The target is a DUF3291 domain-containing protein from Pseudonocardiaceae.

Target sequence: MHTNPARAAASLSSRVWFPWQPGPEAATDGAVVVSLTDFTMHSLRSLPGIARTGWRLGLGWYAVPGAVGVHLWTDPLRRKVGSLSVWTDVRAMRRWVGLPLHVATMRRYRTSGSVRSTTWQAERFDQEAALAEATRILDGGQRGR

Starting minibinder: MDLDELLKLAELLAKNGDPDVVADFVEFFLEMYEYSKNPSSPPDPGSNFSPFTEDEFFKIFEKFLIAFAAEAKR

Modelled complex:
Amino acid sequence: MHTNPARAAASLSSRVWFPWQPGPEAATDGAVVVSLTDFTMHSLRSLPGIARTGWRLGLGWYAVPGAVGVHLWTDPLRRKVGSLSVWTDVRAMRRWVGLPLHVATMRRYRTSGSVRSTTWQAERFDQEAALAEATRILDGGQRGR
Amino acid sequence: MDLDELLKLAELLAKNGDPDVVADFVEFFLEMYEYSKNPSSPPDPGSNFSPFTEDEFFKIFEKFLIAFAAEAKR
């Protein structure tokens, strides 16, 4: 009879999370760097292309040096797409951001919207804790912070 | 829901919206769907990518449909 209202409320969100895509460091038990990206599109017409590009990049995640894994996500009603990526260290994350394929993707969609990024550290990889913190940040930022 | 019903819904949405955007959406969804049925089709060494379930694909598809329908109703 009594369901978990916090989980039920999160499930009613317009945001949907893609399944976790593990990287080479998926078995890590140490400290991690977590990166949350939030791209707000000017128009939904950009959504299929951006989402497809992100999904295709995710198919190669198993080979990204230093990557623990990634959740892609989208919120079509709010015209948002993004990722929650987890890394063994900040240098691995910055190396990924600077790869030609990723830079080319950012240039392709530069005029299609705006990006907001948040990065934090955790002493231990905990996927559910990372998702909860990401959700808190995304919910708190809906007013254009 | 099955693939044939999904394609029929996409055709209806194309008639009432932007057909180029809907075609892009259908292409993306079909690519994900085919990958989920055959996750070893790209025989990448060391690949351990877990496939989407049908429920996960249809949840994603539903969210896209709701958003495109809301925009067309504008």

Every structure and outcome here is a computed prediction, and none has been tested in the laboratory.

What happens when the binder takes the swaps F28→Y and P45→Y? The design is predicted to bind more weakly, so the starting sequence remains the current lead. Binder F28, in helix 2, rests against target A51, R52 and W55, while the loop residue P45 has no lasting contact. The variant cannot be placed on the target with confidence, so its contacts are unknown. Tyrosine's hydroxyl may be awkward to bury at position 28, but either swap could be responsible.

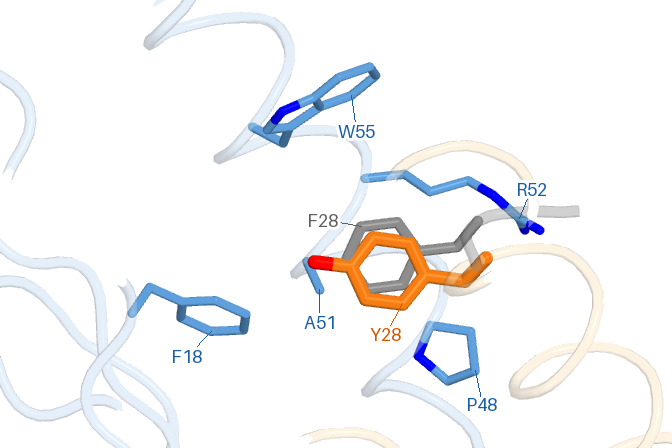
F28→Y beside target A51, R52 and W55, with the old side chain in gray, the new one in orange and target residues in blue. In every panel, a dashed line is a polar contact in that particular model; only those that persist from model to model count as bonds in the text.

How does the binder fare with F28→L and E31→A? Predicted affinity falls, and again no reliable pose emerges. In the current lead, E31 forms salt bridges with target R52 and R56 and leans on target W55. Alanine can make no salt bridge, and leucine lacks the flat ring of F28, so both swaps plausibly weaken the same patch.

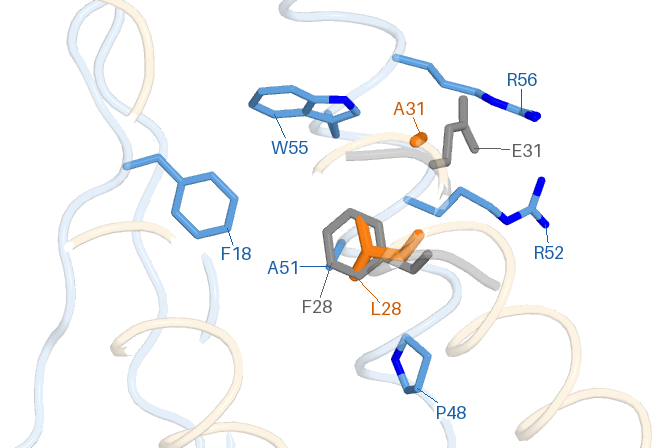
F28→L and E31→A near target A51, R52, W55 and R56.

What about F28→I, G46→D and A67→S together? They bring a predicted loss, with the binder's placement uncertain. Binder G46 is a loop residue with no regular contact, whereas A67, in helix 3, sits against target P76 and L77. Serine adds polarity at that greasy spot and isoleucine removes the ring at 28, though the effects cannot be separated.

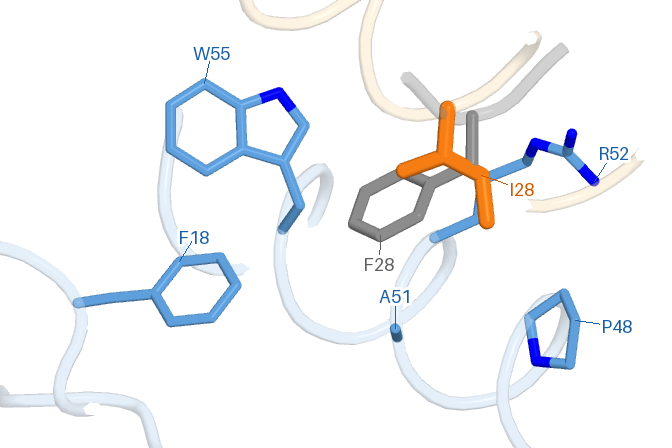
F28→I with target A51, R52 and W55.

What do M32→Y and I60→Y do? This design is predicted to bind more weakly and has no trustworthy pose. In the current lead, M32 touches target W55, and I60 lies on target V16 and F18. Bulky rings with polar tips may fit poorly in place of these aliphatic side chains.

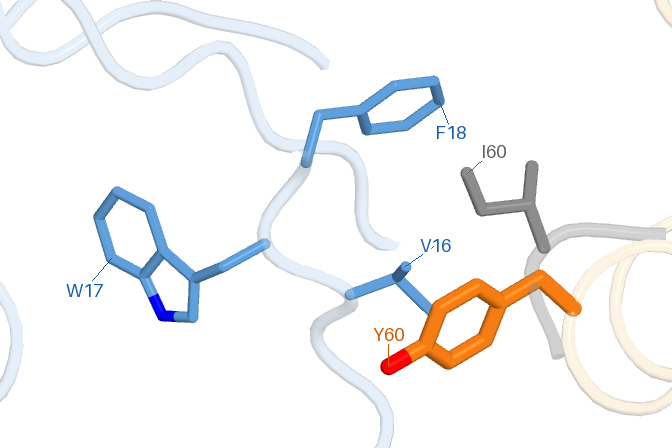
I60→Y next to target V16, W17 and F18.

Where do P45→W, F49→N and E71→V leave the binder? Predicted affinity drops, and the complex is too uncertain to read. Before the swaps, loop residue F49 meets target L59, E71 in helix 3 meets target L44, and P45 has no settled partner. Replacing F49 with a small polar residue may give up useful hydrophobic contact, but that is only one candidate. The starting sequence is still the current lead.

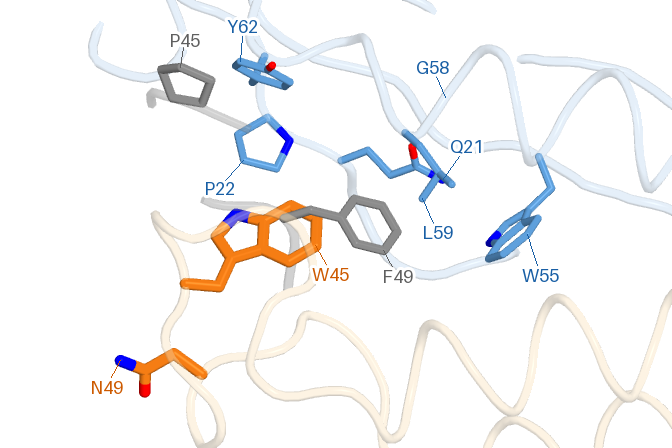
P45→W and F49→N, laid onto the earlier design's pose, near target Q21, P22, W55, L59 and Y62.

What follows from F25→V and N48→G? The result is a predicted gain, and this design becomes the current lead. Valine in helix 2 lies against target P48 just as phenylalanine does, so a large ring appears unnecessary there. Loop residue N48 only grazes target P22, and glycine has no regular contact. Elsewhere, binder V21 loses target P48 and binder E71 loses target L44. The contacts do not explain the gain, though glycine might let the loop bend more comfortably.

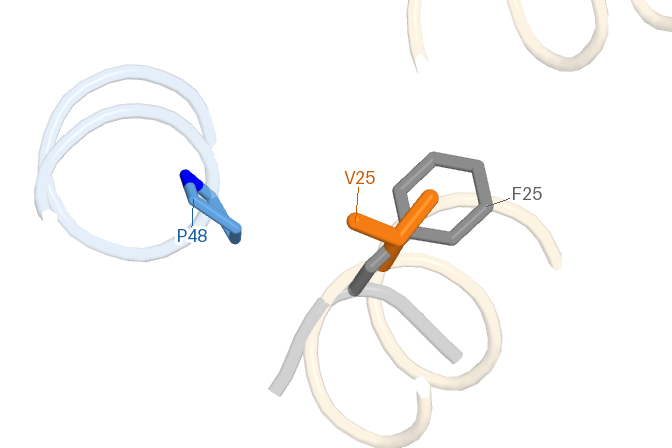
F25→V against target P48.

How do K59→R and I60→L compare with that design? The binder is predicted to bind more tightly, and both swaps carry forward. Position 59, in helix 3, has no lasting target contact as lysine or arginine. In the previous lead I60 reaches only target V16, while L60 reaches target F18 as well. Leucine branches farther from the backbone and generally suits helices, which may help it cover this hydrophobic patch, although it is not tested alone.

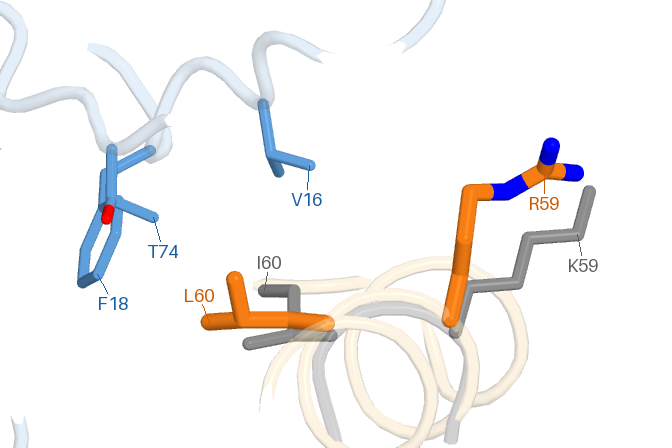
I60→L and K59→R with target V16, F18 and T74.

What is the effect of S41→M and S47→F in the binder's loop? Predicted affinity is essentially unchanged, and neither swap is kept. Position 41 moves from target Y62 to target L59, while position 47 moves from target P22 to target Y62. The larger side chains seem to exchange partners without adding much overall.

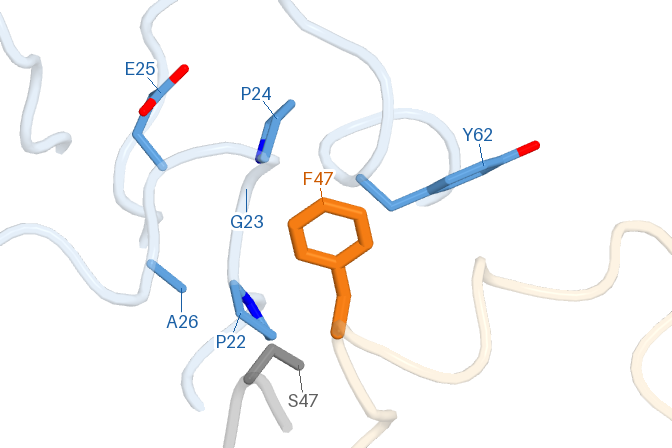
S47→F near target P22 and Y62.

What comes of F28→A and P51→A? The design is predicted to bind more weakly and is set aside. Alanine at 28 keeps contact with target R52 but loses target A51 and W55. Loop position 51 brushes target P19 either way. Binder S50 gains a hydrogen bond to the backbone of target W20, which apparently does not compensate. The missing ring is the likelier cause, since a methyl group cannot span the same surface.

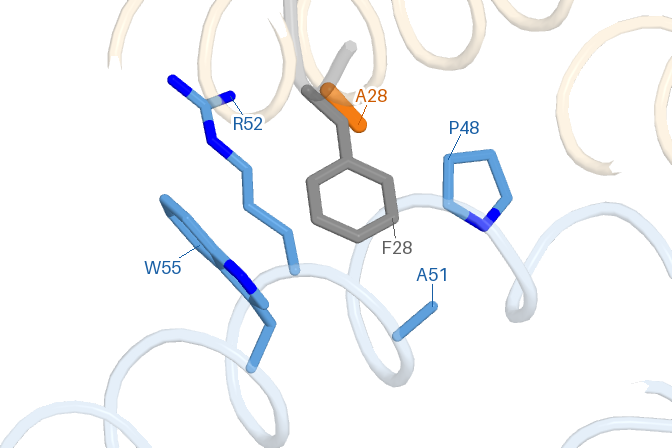
F28→A facing target A51, R52 and W55.

How does the binder respond to V21→A and F49→Y? Predicted affinity rises, making this the current lead. In helix 2, V21 rests on target R45, whereas alanine only skims target R45 and P48. In the previous lead, F49 lies on target Q21 and P22. Tyrosine keeps Q21, trades P22 for target L59 and forms a hydrogen bond with target W55.

Nearby, binder S47 meets target Y62, and binder S50 forms hydrogen bonds with the backbone of target W20 and, through its own backbone, with target Q21. A ring that can both pack and hydrogen bond may anchor the whole loop, though V21→A could share the credit.

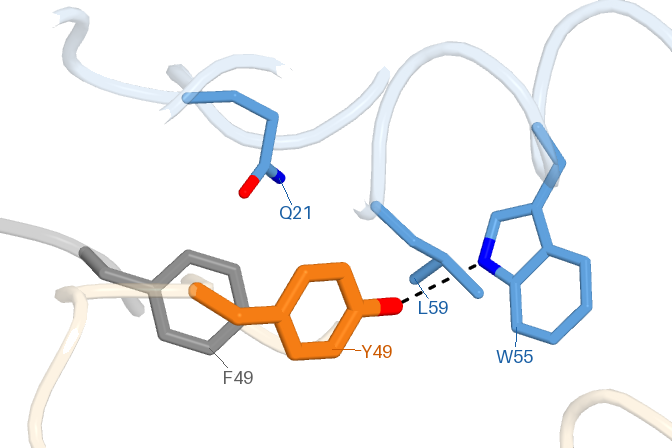
F49→Y with target Q21, W55 and L59, the old binder laid onto the new pose.

What happens with M32→I and G46→F? There is a large predicted loss, and the current lead stands. Position 32 still touches target W55, and position 46 still has no regular partner, so the contacts leave the drop unexplained. Isoleucine may fit against the tryptophan less well than flexible methionine, or the loop may need its glycine.

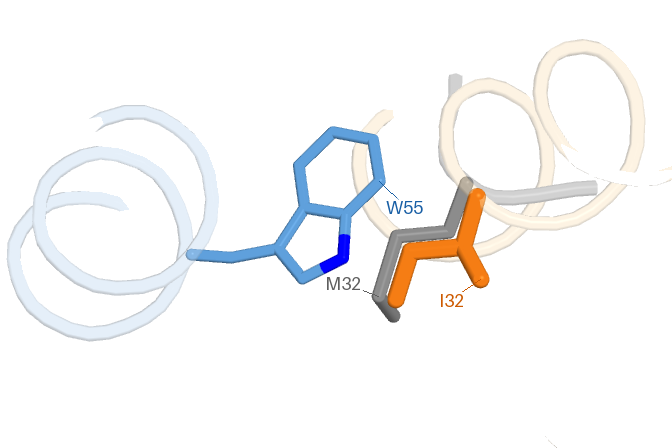
M32→I beside target W55.

What do D24→Q and F64→M bring? Predicted affinity falls, so they are not adopted. Position 24, in helix 2, stays on target P48. Binder F64, in helix 3, spans target L47, A51 and P76, but methionine retains only L47. Binder A21 settles against target R45, while the binder's loop loses contacts with target Y62, L59 and W20. A broad ring probably fills the space at 64 better than a slender chain.

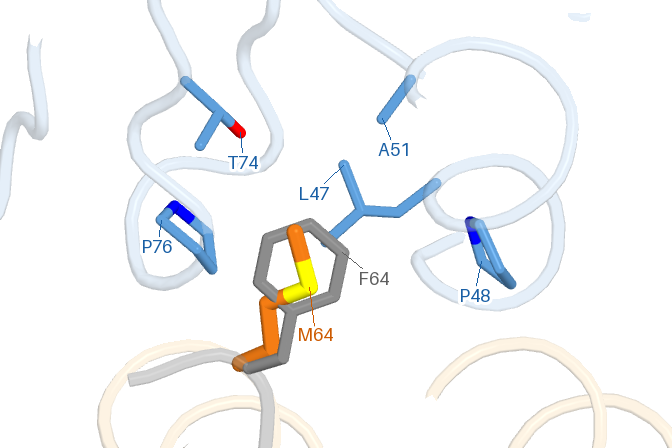
F64→M among target L47, A51 and P76.

And M32→I, S47→G and F64→M in combination? This design is also predicted to bind more weakly than the current lead. Binder I32 keeps target W55, G47 retains just a glancing contact with target Y62, and M64 again loses target A51 and P76. New contacts from binder F28 to target F18 and from binder K63 to target P76 do not rescue it. The recurring pattern strengthens the case for phenylalanine at 64 without isolating it.

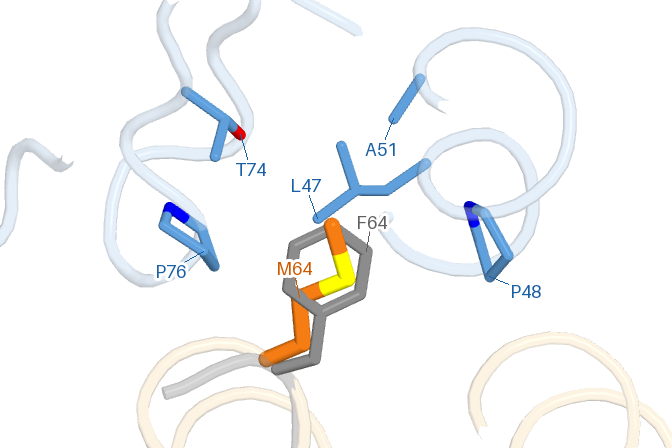
F64→M with target L47, P48, A51, T74 and P76.

How do D24→Q, S50→K and F58→L fare? The binder is predicted to bind more tightly, and this design takes over as the current lead. Q24 stays on target P48, and position 58, in helix 3, has no steady contact before or after. Lysine at 50 gives up the hydrogen bond to target W20, keeps the backbone hydrogen bond to target Q21 and adds packing on target P22. Binder S47 loses target Y62.

Lysine's long hydrocarbon stem may suit the proline ring, but no single swap can be credited. Since D24→Q also appears here, the earlier loss with it points more toward F64→M.

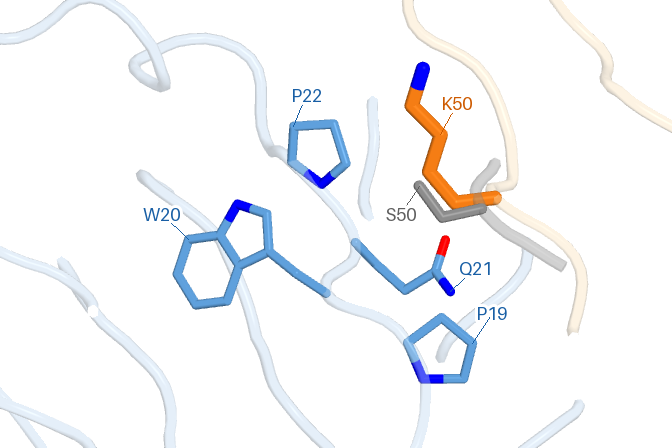
S50→K alongside target W20, Q21 and P22.

What results from F52→E and E56→D? Predicted affinity falls sharply, and the swaps are dropped. Loop residue F52 covers target F18 and P19, but glutamate keeps only P19. Position 56, in helix 3, hardly reaches target P19 in either form. Binder Y49 also loses its hydrogen bond to target W55 and its contact with target L59, and binder K50 loses its hydrogen bond to target Q21. Added contacts with target Y62 and L44 do not offset this. A charge on this hydrophobic patch likely unsettles the neighboring loop.

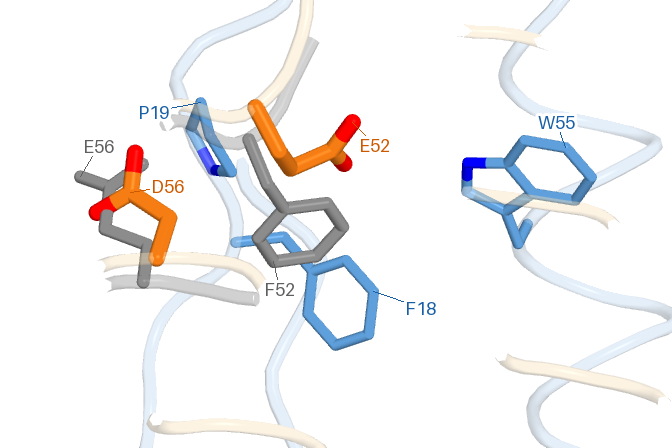
F52→E and E56→D near target F18, P19 and W55.

Where do F28→I and I66→T lead? They give a large predicted loss, leaving the current lead in place. Binder I28 holds target A51 and R52 but misses target W55, and binder V25 loses target P48. Binder S47 and K63 pick up target Y62 and S14, respectively. Position 66, in helix 3, only grazes target L77 either way, so suspicion falls on 28. Smaller side chains there and the slightly larger tyrosine all appear in losing designs, suggesting a close fit to phenylalanine, though none is tried alone.

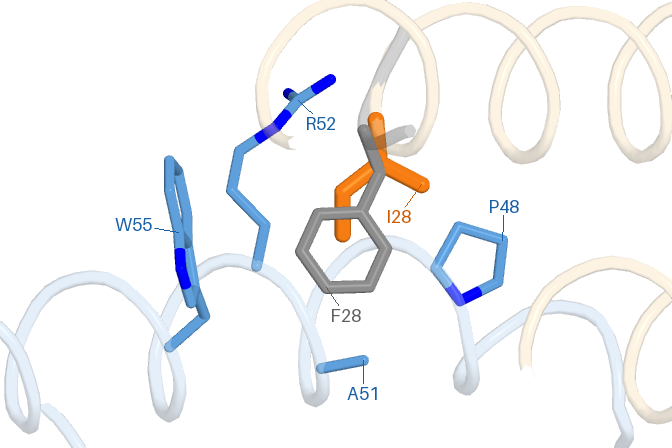
F28→I with target P48, A51, R52 and W55.

What about D20→E and E27→D in helix 2? Predicted affinity holds about level, and the current lead stays. Position 20 has no lasting contact in either form. The shorter D27 replaces a salt bridge to target R52 with a backbone hydrogen bond to the same residue, and binder E71 regains target L44. This salt bridge may be dispensable, perhaps because binder E31 also pairs with that arginine.

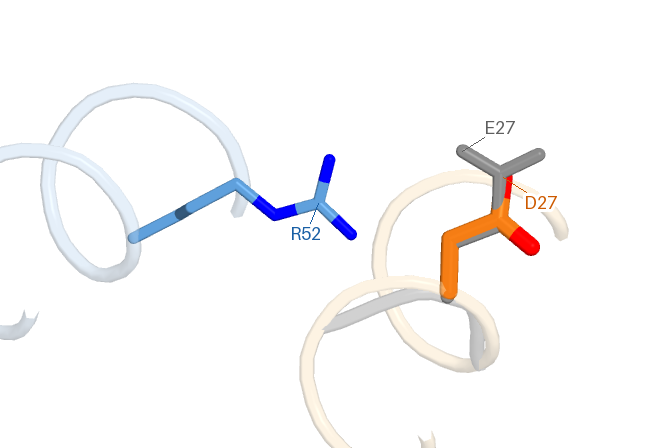
E27→D next to target R52.

What do P19→A and K63→V change? The design is predicted to bind about as well as the current lead and is not carried forward. Binder position 19, in helix 2, has no regular contact either way. In helix 3, K63 rests on target V16, and valine touches both V16 and target P76. An extra contact evidently need not raise predicted affinity.

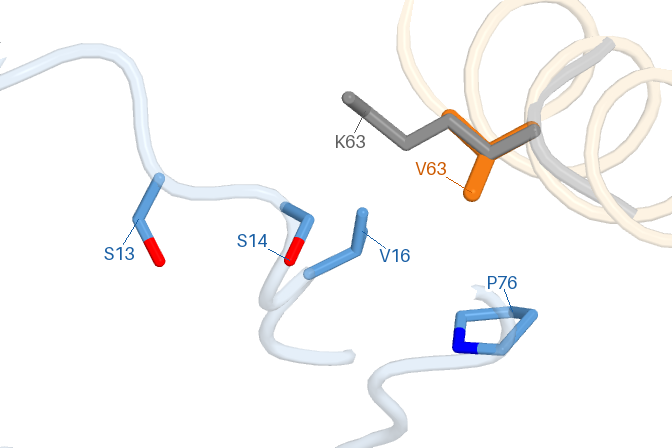
K63→V near target V16 and P76.

The best design overall carries V21→A, D24→Q, F25→V, N48→G, F49→Y, S50→K, F58→L, K59→R and I60→L. It is predicted to bind far more tightly than the start, with a confidently modelled interface.

Final sequence: MDLDELLKLAELLAKNGDPDAVAQVVEFFLEMYEYSKNPSSPPDPGSGYKPFTEDEFLRLFEKFLIAFAAEAKR

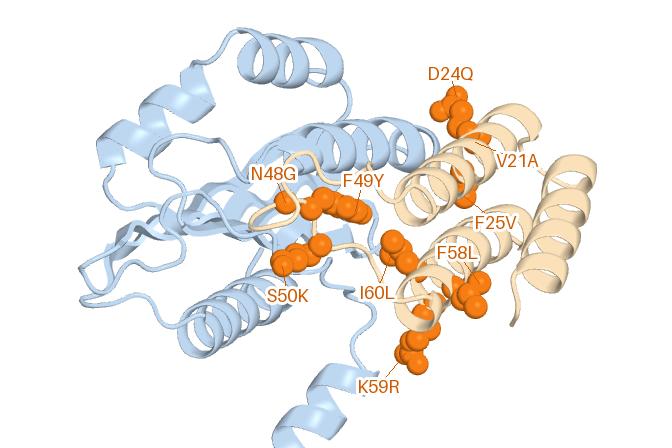
The whole final complex, with the target in pale blue, the binder in pale orange and side chains that differ from the start as orange spheres.

The predictions favor a hydrophobic face edged by acidic residues. In binder helix 2, they favor F28 across target A51, R52 and W55, with M32 and Y35 also on W55. Binder E31 pairs with target R52 and R56, and binder D18 with target R45, while compact side chains suffice at binder 21 and 25. In helix 3, they favor L60 on target V16 and F18, and F64 across target L47, A51 and P76, with binder A67 and F68 covering target L44. In the loop, they favor Y49 hydrogen bonding to target W55, K50 against target Q21 and P22, and F52 on target F18 and P19. Binder positions 27 and 63 appear more tolerant.

Because the swaps come in groups, the cautions are inferences. The predictions argue against replacing the binder's rings at 28, 52 and 64, especially with a charge at 52. They also discourage isoleucine at 32, tyrosine at 32 or 60, and small polar residues at 49.